Our target is an N-acyl homoserine lactonase family protein from Bacillota.

Target sequence: MKMYVLDNGVIRIISDNKVTGGGTADIPIHSFLFDTPEGYVLFDTGCDPDGMSGAWPAHMQVNPYIAGENGYVQERLAQLGLACDDIRYVVVSHLHIDHAGGLKFFPNAEVIVSRTELCKTLRDYVRRDFSGFHMQSDIESWLKAEIRWRPVPEDIEEFTLLPGLRILNFGPGHSYGMLGILAELDSGAKYLLAADTIYTKEHIGPPVQIAGIAYDAKGYVKTVERIVQRSQDEGADILFGHDMEQFRTLTKSMEGYYD

Starting nanobody, numbered consecutively along the chain: DVQLVESGGGLVQPGGSLRLSCAYSGSINYIQQVDWYRQAPGKERELVAGIYISMGDEADSTNYADSVKGRFTISRDSAKNTVYLQMNSLKPEDTAVYYCNADLAGLYYSRRYWGQGTQVTVSS

Predicted complex (target, then binder):
């Protein structure tokens, strides 16, 4: 199979001049497309195109999302000659603003998500608790699109979705329930897609470092340790969730792919 | 301005106890991780203890260097934005400047901050 790295733009950090030294810092938003003999698999969906234009509350717009030219997930797919309906599976690492915002474009895909992530995100919606990174507008868009959920039960630690694509169920950590992918490409190269379980290489430690937020600190630390051990055991390269230094070294979908 | 202020250091006899505090002050942020480091004269700074703070109702996670396990306890008071290091059964080799290092997370980033240090001296 082939792997494409989809550039979905950046979040520009401007809200704390002390942290940025009076300037800005960009963190990458990205997703991954797998072209397999059994169909296309998308890992994460980026941000909602309507977010910065009013769908997100004002406090979530303080550090602006900048999609860039063709940065929305459906646009990146179109540049590869694909419609959203060509995607067989969407695997979502978790349901935060920058990972599930484009999910509404995939009503005909089977959506692989942690059962715990889905259930607790919907609990937040019912309780009117929008204090975290689960957007009310995203949730409403999934309900309206009638998304075809395939929740992964808590007792399933991992499974093979398609040949060469293993879904890793990390449980609670950064969010309520985290999924990753272990992919083996045609060359035999292996990649472990960590998403927000590990933001950057530096967050591995020692000591393990929490980045952004952690819903379950014990689960977060265990997941980092599990990923590092699995990476060593498989000879897999870890692809981080928000590491601009790593992202700059990656071949983006309009320049090529990994095989 | 974001500042970390260590306090509670001092002179204590072997076998004694001290409680160090690391208090955050400045702009409103989230405390996600606080680590205590120490540096003895002529030695490199070393990790002593750390606490990883859960945002939800889940328990925090703590870790300790082997040299302090069973003697030191890290804890927090979320109402006061303060992390404590309870140091019991102190030994002369615990003599060092103790620094807190905190990760004050924002929405999409975090950054480590260091305190100025507090001296702990364990001497007869």
């Amino acid at each position: 199979m082939k792997m494409y790295v989809l550039d979905n733009g950046v979040i520009r950090i401007i809200s704390d001049n002390k942290v940025t030294g009076g300037g800005t810092a960009d963190i990458p938003i990205h997703s991954f497309l797998f072209d397999t003999p059994e169909g296309y698999v998308l890992f994460d969906t980026g941000c909602d195109p309507d977010g910065m234009s009013g769908a997100w509350p004002a406090h979530m717009q303080v550090n602006p999302y900048i999609a860039g030219e063709n940065g929305y997930v459906q646009e990146r797919l179109a540049q590869l000659g694909l419609a959203c309906d060509d995607i067989r599976y969407v695997v979502v690492s978790h349901l935060h603003i920058d990972h599930a915002g484009g999910l509404k474009f995939f009503p005909n895909a089977e959506v692989i998500v942690s059962r715990t992530e889905l259930c607790k995100t919907l609990r937040d919606y019912v309780r009117r608790d929008f204090s975290g990174f689960h957007m009310q507008s995203d949730i409403e868009s999934w309900l309206k699109a009638e998304i075809r959920w395939r929740p992964v039960p808590e007792d399933i630690e991992e499974f093979t979705l398609l040949p060469g694509l293993r879904i890793l169920n990390f449980g609670p950590g950064h969010s309520y329930g985290m999924l990753g992918i272990l992919a083996e490409l045609d060359s035999g190269a292996k990649y472990l897609l960590a998403a927000d379980t590990i933001y950057t290489k530096e967050h591995i430690g020692p000591p393990v470092q929490i980045a952004g937020i952690a819903y379950d600190a014990k689960g977060y630390v265990k997941t980092v340790e599990r990923i590092v051990q699995r990476s060593q055991d498989e000879g897999a390269d870890i692809l981080f969730g928000h590491d601009m230094e790593q992202f700059r070294t990656l071949t983006k979908s309009m320049e090529g792919y990994y095989d | 301005d974001v500042q970390l202020v260590e306090s509670g250091g001092g002179l204590v006899q072997p076998g004694g106890s001290l409680r160090l505090s690391c208090a955050y002050s400045g702009s409103i942020n989230y405390i996600q991780q606080v680590d205590w480091y120490r540096q003895a004269p002529g030695k490199e700074r070393e990790l002593v203890a750390g606490i990883y703070i859960s945002m939800g109702d889940e328990a925090d996670s703590t870790n300790y260097a082997d040299s302090v396990k069973g003697r030191f306890t890290i804890s927090r008071d979320s109402a006061k934005n303060t992390v404590y290091l309870q140091m019991n059964s102190l030994k002369p080799e615990d003599t060092a400047v103790y620094y807190c290092n905190a990760d004050l997370a924002g929405l999409y980033y975090s950054r480590r901050y260091w305190g100025q240090g507090t001296q702990v001296t364990v001497s007869s």

Every structure and every change in binding here is a computed prediction, unconfirmed by measurement.

## Step 1: Tyr52 and Ile53

We begin in the binder's CDR2, with phenylalanine in place of Tyr52 and leucine in place of Ile53. The starting design has no reliable placement on the target, so we cannot say what either residue touches.

The variant's predicted engagement with the target fades, and the starting sequence remains our working design. One mutation removes a hydroxyl and the other moves a branch point, but with the variant's position also uncertain, we cannot tell which matters.

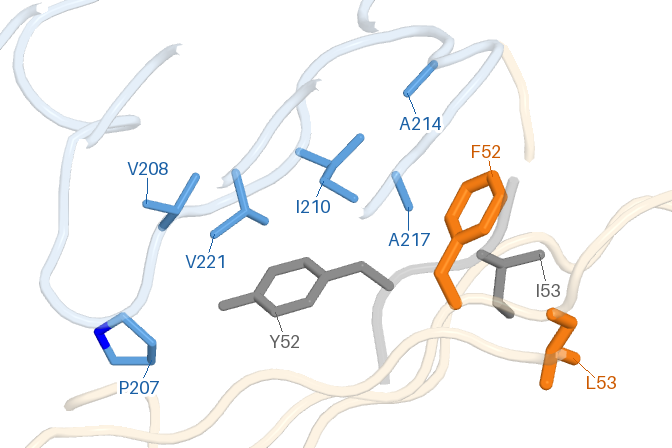
Phenylalanine in place of Tyr52 and leucine in place of Ile53 appear near the target's Val208, Ile210 and Ala217, with old side chains gray, new ones orange and target residues blue. The close-ups each come from a single predicted structure, whose polar contacts are dashed; the discussion ignores those that don't recur across predictions.

## Step 2: Gly106

Next, in CDR3, comes threonine in place of Gly106, whose neighbors on the target are unknown.

This mutation produces essentially no net change in predicted binding, and we keep the glycine. Threonine adds bulk and restricts the backbone, yet the binder still finds no dependable orientation.

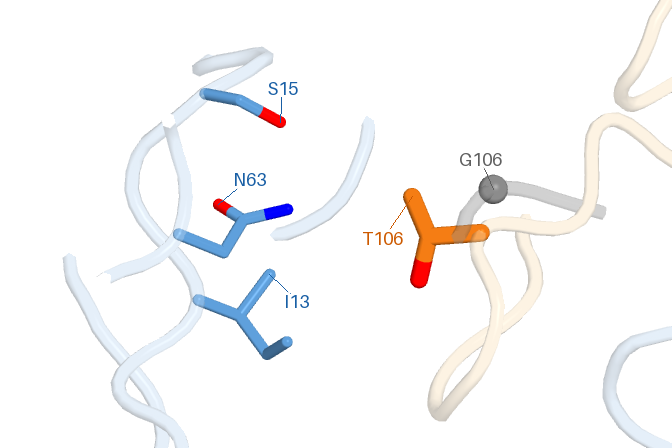
Threonine in place of Gly106 is shown with the target's Ile13, Ser15 and Asn63.

## Step 3: Gln33 and Arg111

Now we try alanine in place of Gln33 in CDR1 and glycine in place of Arg111 in CDR3. Neither original residue has contacts we can trust.

The predicted outcome is a loss of affinity, so both stay as they were. The mutations remove long polar side chains that can donate hydrogen bonds. That may be the cost, though we have no firm structure to check it against.

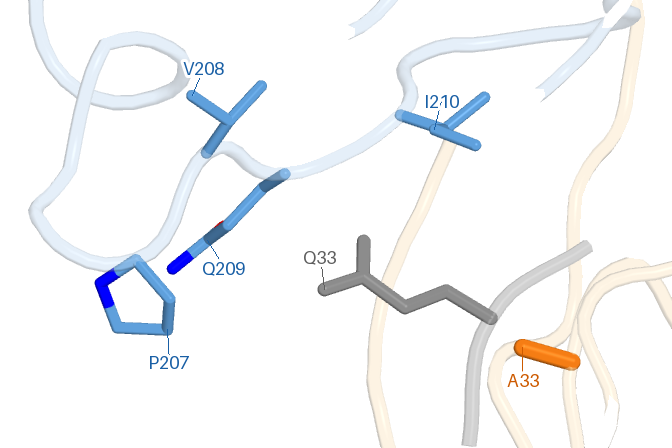
Alanine in place of Gln33 is shown beside the target's Pro207 through Ile210.

## Step 4: Tyr52 and Leu107

Here we have glutamate in place of Tyr52 in CDR2 and proline in place of Leu107 in CDR3, again with no known contacts.

Modelled engagement weakens, and we set the pair aside. The binder's placement stays unresolved. Glutamate trades an aromatic ring for a charge, while proline removes a backbone hydrogen bond donor, and either could be responsible.

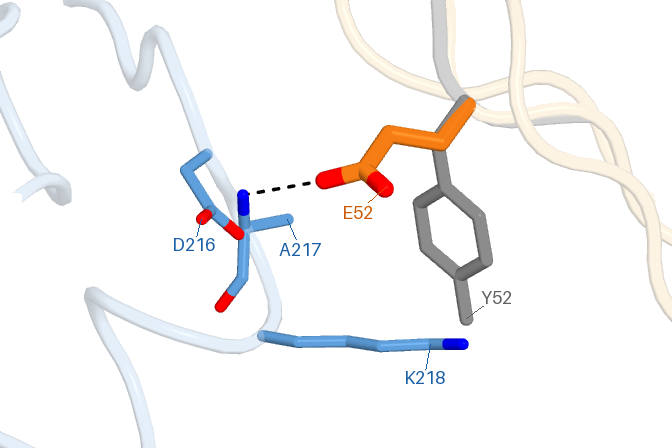
Glutamate in place of Tyr52 is shown near the target's Asp216, Ala217 and Lys218, with the old binder laid onto the new pose.

## Step 5: Ser54 and Ser110

This step puts leucine in place of Ser54 in CDR2 and alanine in place of Ser110 in CDR3. We cannot assign a partner to either serine.

Introduced into the working design, the mutations produce a loss in computed binding, and we drop them. Both remove a hydroxyl, but the model is too uncertain to show a broken bond.

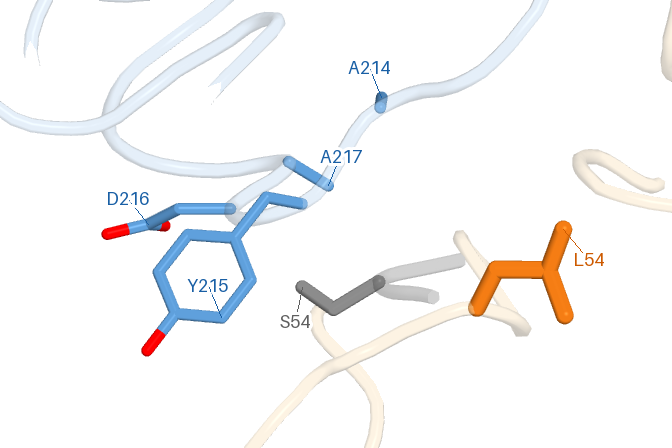
Leucine in place of Ser54 is shown with the target's Ala214 through Ala217.

## Step 6: Ser54 and Tyr108

We try asparagine in place of Ser54, together with glycine in place of Tyr108 in CDR3. What these residues touch is still unknown.

The prediction is a loss of affinity, and the starting design stands. Removing tyrosine's ring could sacrifice a large contact surface, but the variant has no settled position, and asparagine may share the blame.

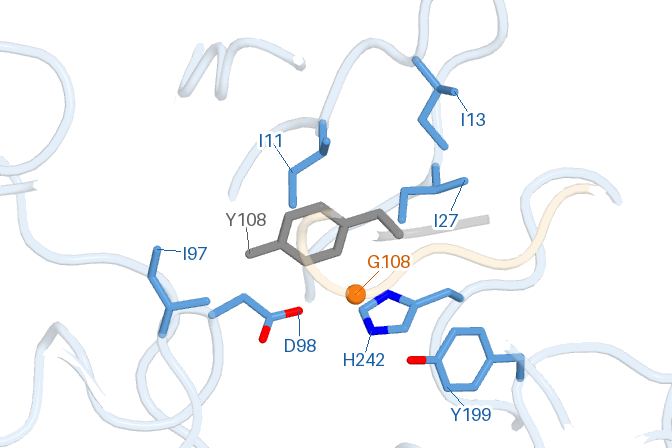
Glycine in place of Tyr108 is shown among target residues including Ile13, Ile27, Tyr199 and His242.

## Step 7: Tyr30 and Ile53

Now take methionine in place of Tyr30 in CDR1 and valine in place of Ile53 in CDR2, both without established contacts.

Predicted engagement intensifies, and this becomes the working design. We also get a placement we can interpret. The binder's Val53 only grazes the target's Ala214 and Ala217, and Met30 makes no consistent contact. Those contacts hardly explain the gain. Perhaps the mutations help the loops settle, but we cannot credit either alone.

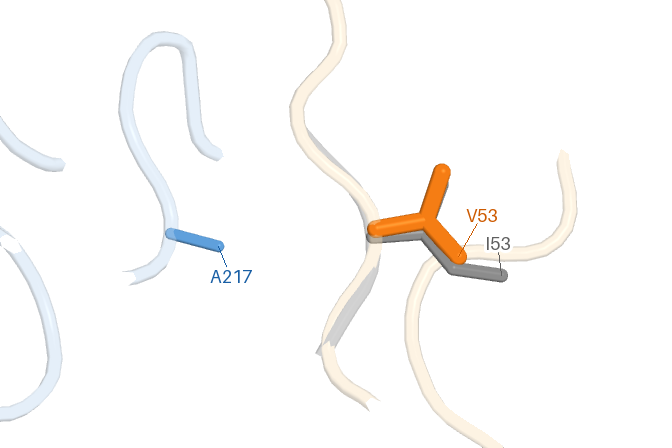
Valine in place of Ile53 is shown next to the target's Ala217.

## Step 8: Ser54 and Met55

Staying in CDR2, we put methionine in place of Ser54 and tryptophan in place of Met55. The serine hydrogen bonds to the backbone of the target's Ala217. Met55 rests against the target's Ile213 and Ala214 and forms a backbone-to-backbone hydrogen bond with Ala214.

The pair produces a large loss in predicted binding, and we discard it. The binder no longer has a reliable placement. Methionine cannot replace serine's hydroxyl, and tryptophan may crowd a segment lying close to the target's backbone.

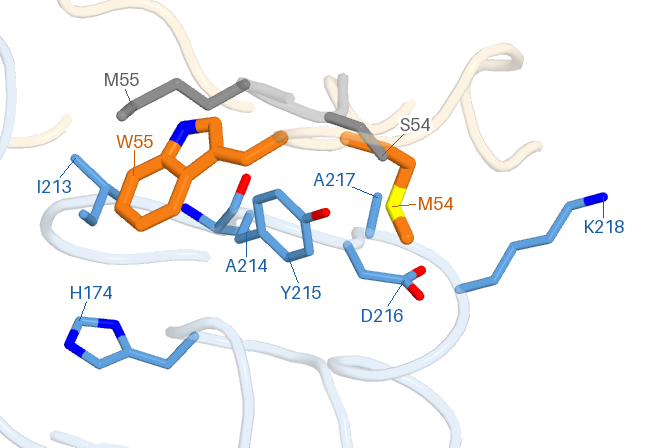
Methionine in place of Ser54 and tryptophan in place of Met55 are shown near the target's Ile213 through Lys218, with the variant laid onto the earlier design's pose.

## Step 9: Asp35

Next is phenylalanine in place of Asp35 in CDR1. The aspartate just brushes the target's Pro207.

The predicted outcome is a gain of affinity, and Phe35 joins the working design. Its ring now lies against that proline, although the binder's Gln33 loses a hydrogen bond to the backbone of the target's Val208. This mutation comes alone, so it earns the credit. An aromatic face probably suits proline's nonpolar ring better than a carboxylate, which is costly to take out of water.

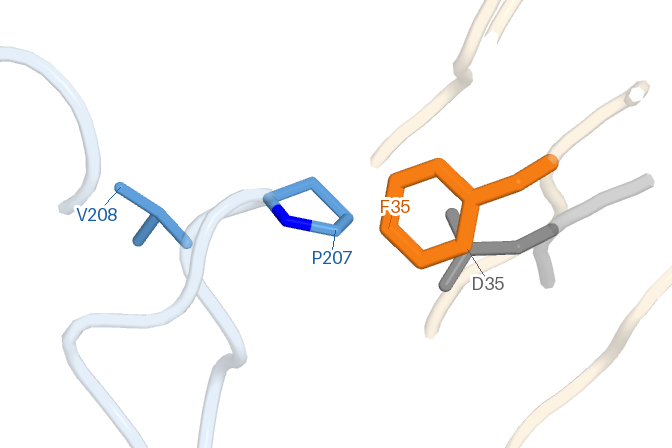
Phenylalanine in place of Asp35 is shown with the target's Pro207 and Val208.

## Step 10: Gln32 and Tyr109

We put histidine in place of Gln32 in CDR1 and leucine in place of Tyr109 in CDR3. The glutamine leans on the target's Ile210, and the tyrosine on its Ala25.

Modelled engagement strengthens, and we carry both forward. His32 lies along the target's Ile210, Ala211 and Gly212, hydrogen bonding to the backbone of Ile210 and Gly212. Leu109 contacts the target's Asp16, Thr24 and Ala25, and its backbone hydrogen bonds to Asp16.

Neighbors benefit too. The binder's Leu107 gains a backbone-to-backbone bond with the target's Gly212, and Tyr108 reaches the target's Ala25 and Thr200. Histidine's polar ring seems suited to exposed backbone, and the smaller leucine may let CDR3 sit closer, but their contributions cannot be separated.

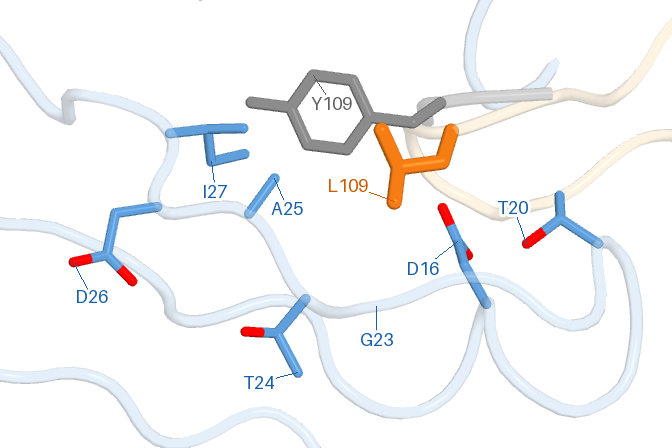
Leucine in place of Tyr109 is shown with the target's Asp16, Thr20 and Gly23 through Ile27.

## Step 11: Ile28

Here we try leucine in place of Ile28, a CDR1 residue with no lasting contact with the target.

This mutation produces a loss in computed binding, so isoleucine stays. Leucine makes no lasting contact either, but other contacts change. The binder's Gln33, Leu104 and Leu109 gain contacts with the target's Ile210, Val19 and Thr20, respectively. Meanwhile, the binder's Gly56 loses its backbone bond to the target's Tyr215, Leu109 leaves the target's Thr24, and Arg111 stops resting on Thr20. The effect appears indirect, perhaps through the shape of CDR1.

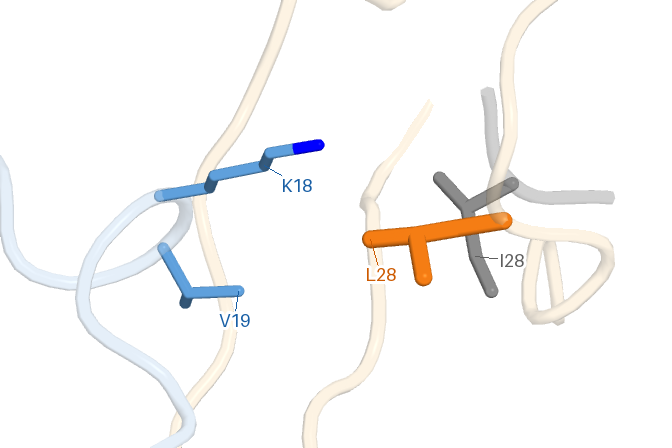
Leucine in place of Ile28 is shown with the target's Lys18 and Val19.

## Step 12: Met55 and Gly106

Now comes tyrosine in place of Met55, with asparagine in place of Gly106. Met55 contacts the target's Ile213 and pairs with the backbone of Ala214. Gly106 only skims the target's Asp16, Val19 and Gly212.

The prediction is a loss of affinity, and we keep neither. Tyr55 preserves the backbone bond but loses the Ile213 contact, while Asn106 settles against Val19. The binder's Tyr108 gains contact with the target's Ile11 and a hydrogen bond to Asp98, and Leu109 reaches the target's Ile13.

However, the binder's Leu107 loses its backbone bonds to Asp16 and Gly212, and His32 leaves the target's Ala211. The added contacts apparently cannot make up for those losses.

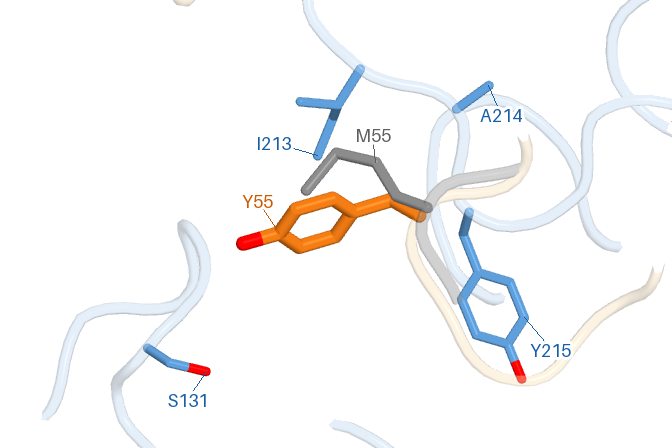
Tyrosine in place of Met55 is shown with the target's Ser131, Ile213, Ala214 and Tyr215.

## Step 13: Gly56 and Gly106

We combine serine in place of Gly56 in CDR2 with asparagine in place of Gly106. Gly56 pairs its backbone with that of the target's Tyr215, and Gly106 lightly touches the target's Asp16, Val19 and Gly212.

Predicted engagement fades, leaving the working design unchanged. Ser56 contacts Tyr215 and bonds to its backbone through the side chain instead. Asn106 again meets Val19, and the binder gains contacts with the target's Lys18 and Ile210. Yet its Leu107 loses the same backbone bonds, and His32 again leaves the target's Ala211. The repetition suggests that asparagine displaces CDR3, although it has not been tried alone.

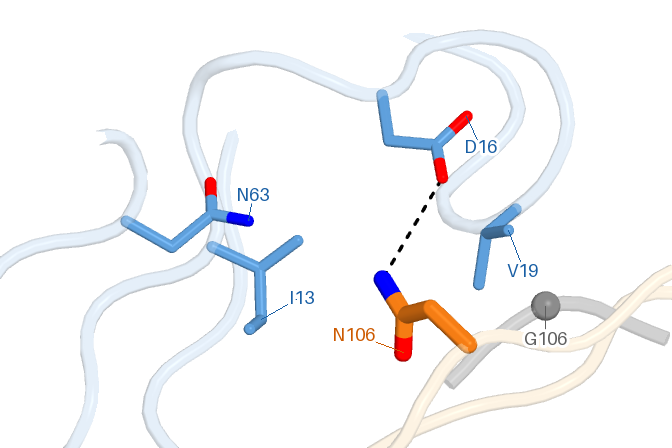
Asparagine in place of Gly106 is shown with the target's Ile13, Asp16, Val19 and Asn63.

## Step 14: Gly56 and Leu104

This time we put leucine in place of Gly56 and valine in place of Leu104 in CDR3. The glycine holds its backbone bond to the target's Tyr215, while Leu104 grazes the target's Val19.

Together they produce a large loss in modelled binding, and we drop both. Val104 still only grazes Val19. Leu56 contacts the target's Tyr176 and Tyr215 but gives up the backbone bond. Although the binder's Gln33 gains contact with the target's Ile210, His32 loses its bond to that residue and its contacts with Ala211 and Gly212. A side chain at position 56 may disturb the backbone pairing, though valine could contribute to the loss.

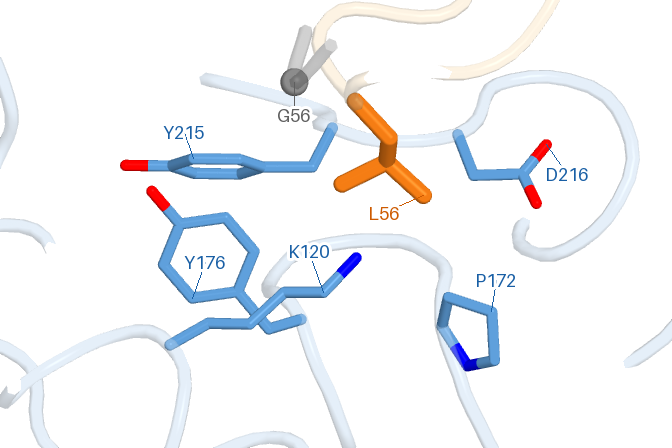
Leucine in place of Gly56 is shown near the target's Tyr176, Tyr215 and Asp216, with the old binder laid onto the new pose.

## Step 15: Gln33 and Gly106

Now we try arginine in place of Gln33 and asparagine in place of Gly106. Gln33 hydrogen bonds to the backbone of the target's Ile210, and Gly106 sits lightly by the target's Asp16, Val19 and Gly212.

The predicted outcome is a large loss of affinity, so neither is kept. The binder shifts on the target. Arg33 rests on Ile210 and bonds to the backbone of the target's Val208, Asn106 meets Val19, and Met55 gains a backbone bond with the target's Tyr215.

But the binder's His32 loses its Ile210 bond and its contact with the target's Ala211, and Leu107 loses its Gly212 bond. Arginine's extra length may compound the disturbance seen in the other Asn106 variants.

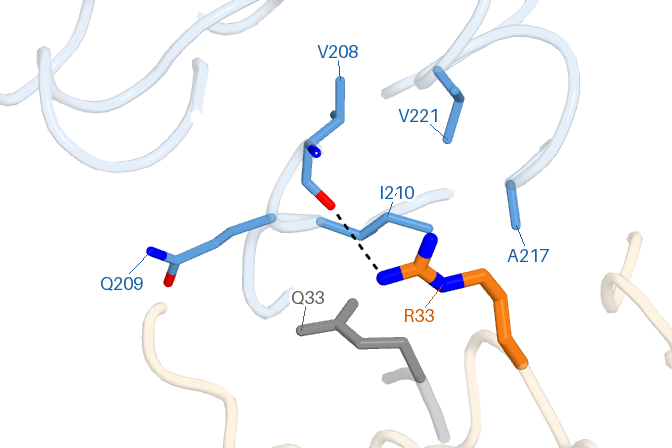
Arginine in place of Gln33 is shown near the target's Val208, Gln209 and Ile210.

## What this target wants

The best design overall comes from step 10 and carries Met30, His32, Phe35, Val53 and Leu109. It is predicted to bind far better than the start, with moderate confidence in the interface.

Final sequence: DVQLVESGGGLVQPGGSLRLSCAYSGSINMIHQVFWYRQAPGKERELVAGIYVSMGDEADSTNYADSVKGRFTISRDSAKNTVYLQMNSLKPEDTAVYYCNADLAGLYLSRRYWGQGTQVTVSS

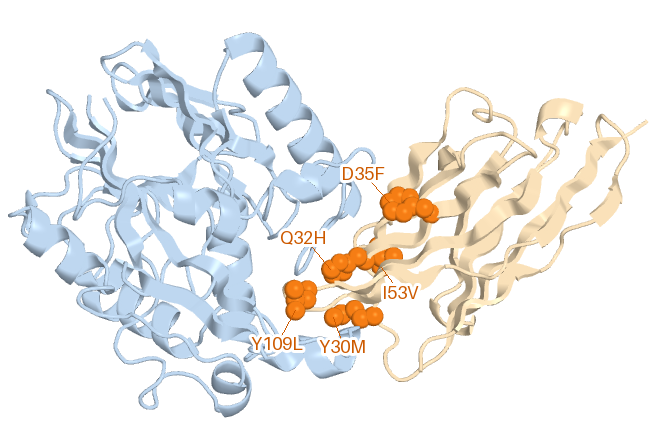
The whole final complex is shown with the target pale blue, the binder pale orange and the side chains that differ from the start as orange spheres.

The predictions favor a binder that follows the target's loop from Pro207 to Asp216. They favor an aromatic ring at binder position 35 against Pro207, with the framework's Leu47 alongside, and polar side chains at 32 and 33 that hydrogen bond to the loop's backbone. The binder's Tyr52 does both jobs, bonding to the backbone of the target's Val208 and covering Val208, Ile210 and Val221.

Further along CDR2, they favor a small hydroxyl at 54 for the backbone of the target's Ala217, flexible methionine at 55 against Ile213, and glycine at 56. The backbones of 55 and 56 pair with the target's Ala214 and Tyr215. The binder's Glu58 also bonds to Tyr215, though it sits near the like charge of Asp216.

In CDR3, the modelled interface relies on nonpolar and aromatic side chains. Leu107 meets the target's Ile13 and Phe133, Tyr108 nestles among its Ile13, Ala25, Ile27, Tyr199, Thr200 and His242, and Leu109 covers its Thr24 and Ala25. All three backbones bond to the target's Asp16, while the binder's Arg111 and Arg112 bond to the target's Thr20 and Gln209, respectively.

The predictions disfavor leucine at 28 and, on the evidence of paired mutations only, bulkier residues at 54 through 56, arginine at 33 and asparagine at 106. Above all, they favor preserving the hydrogen bonds to the target's loop backbone over adding contacts at their expense.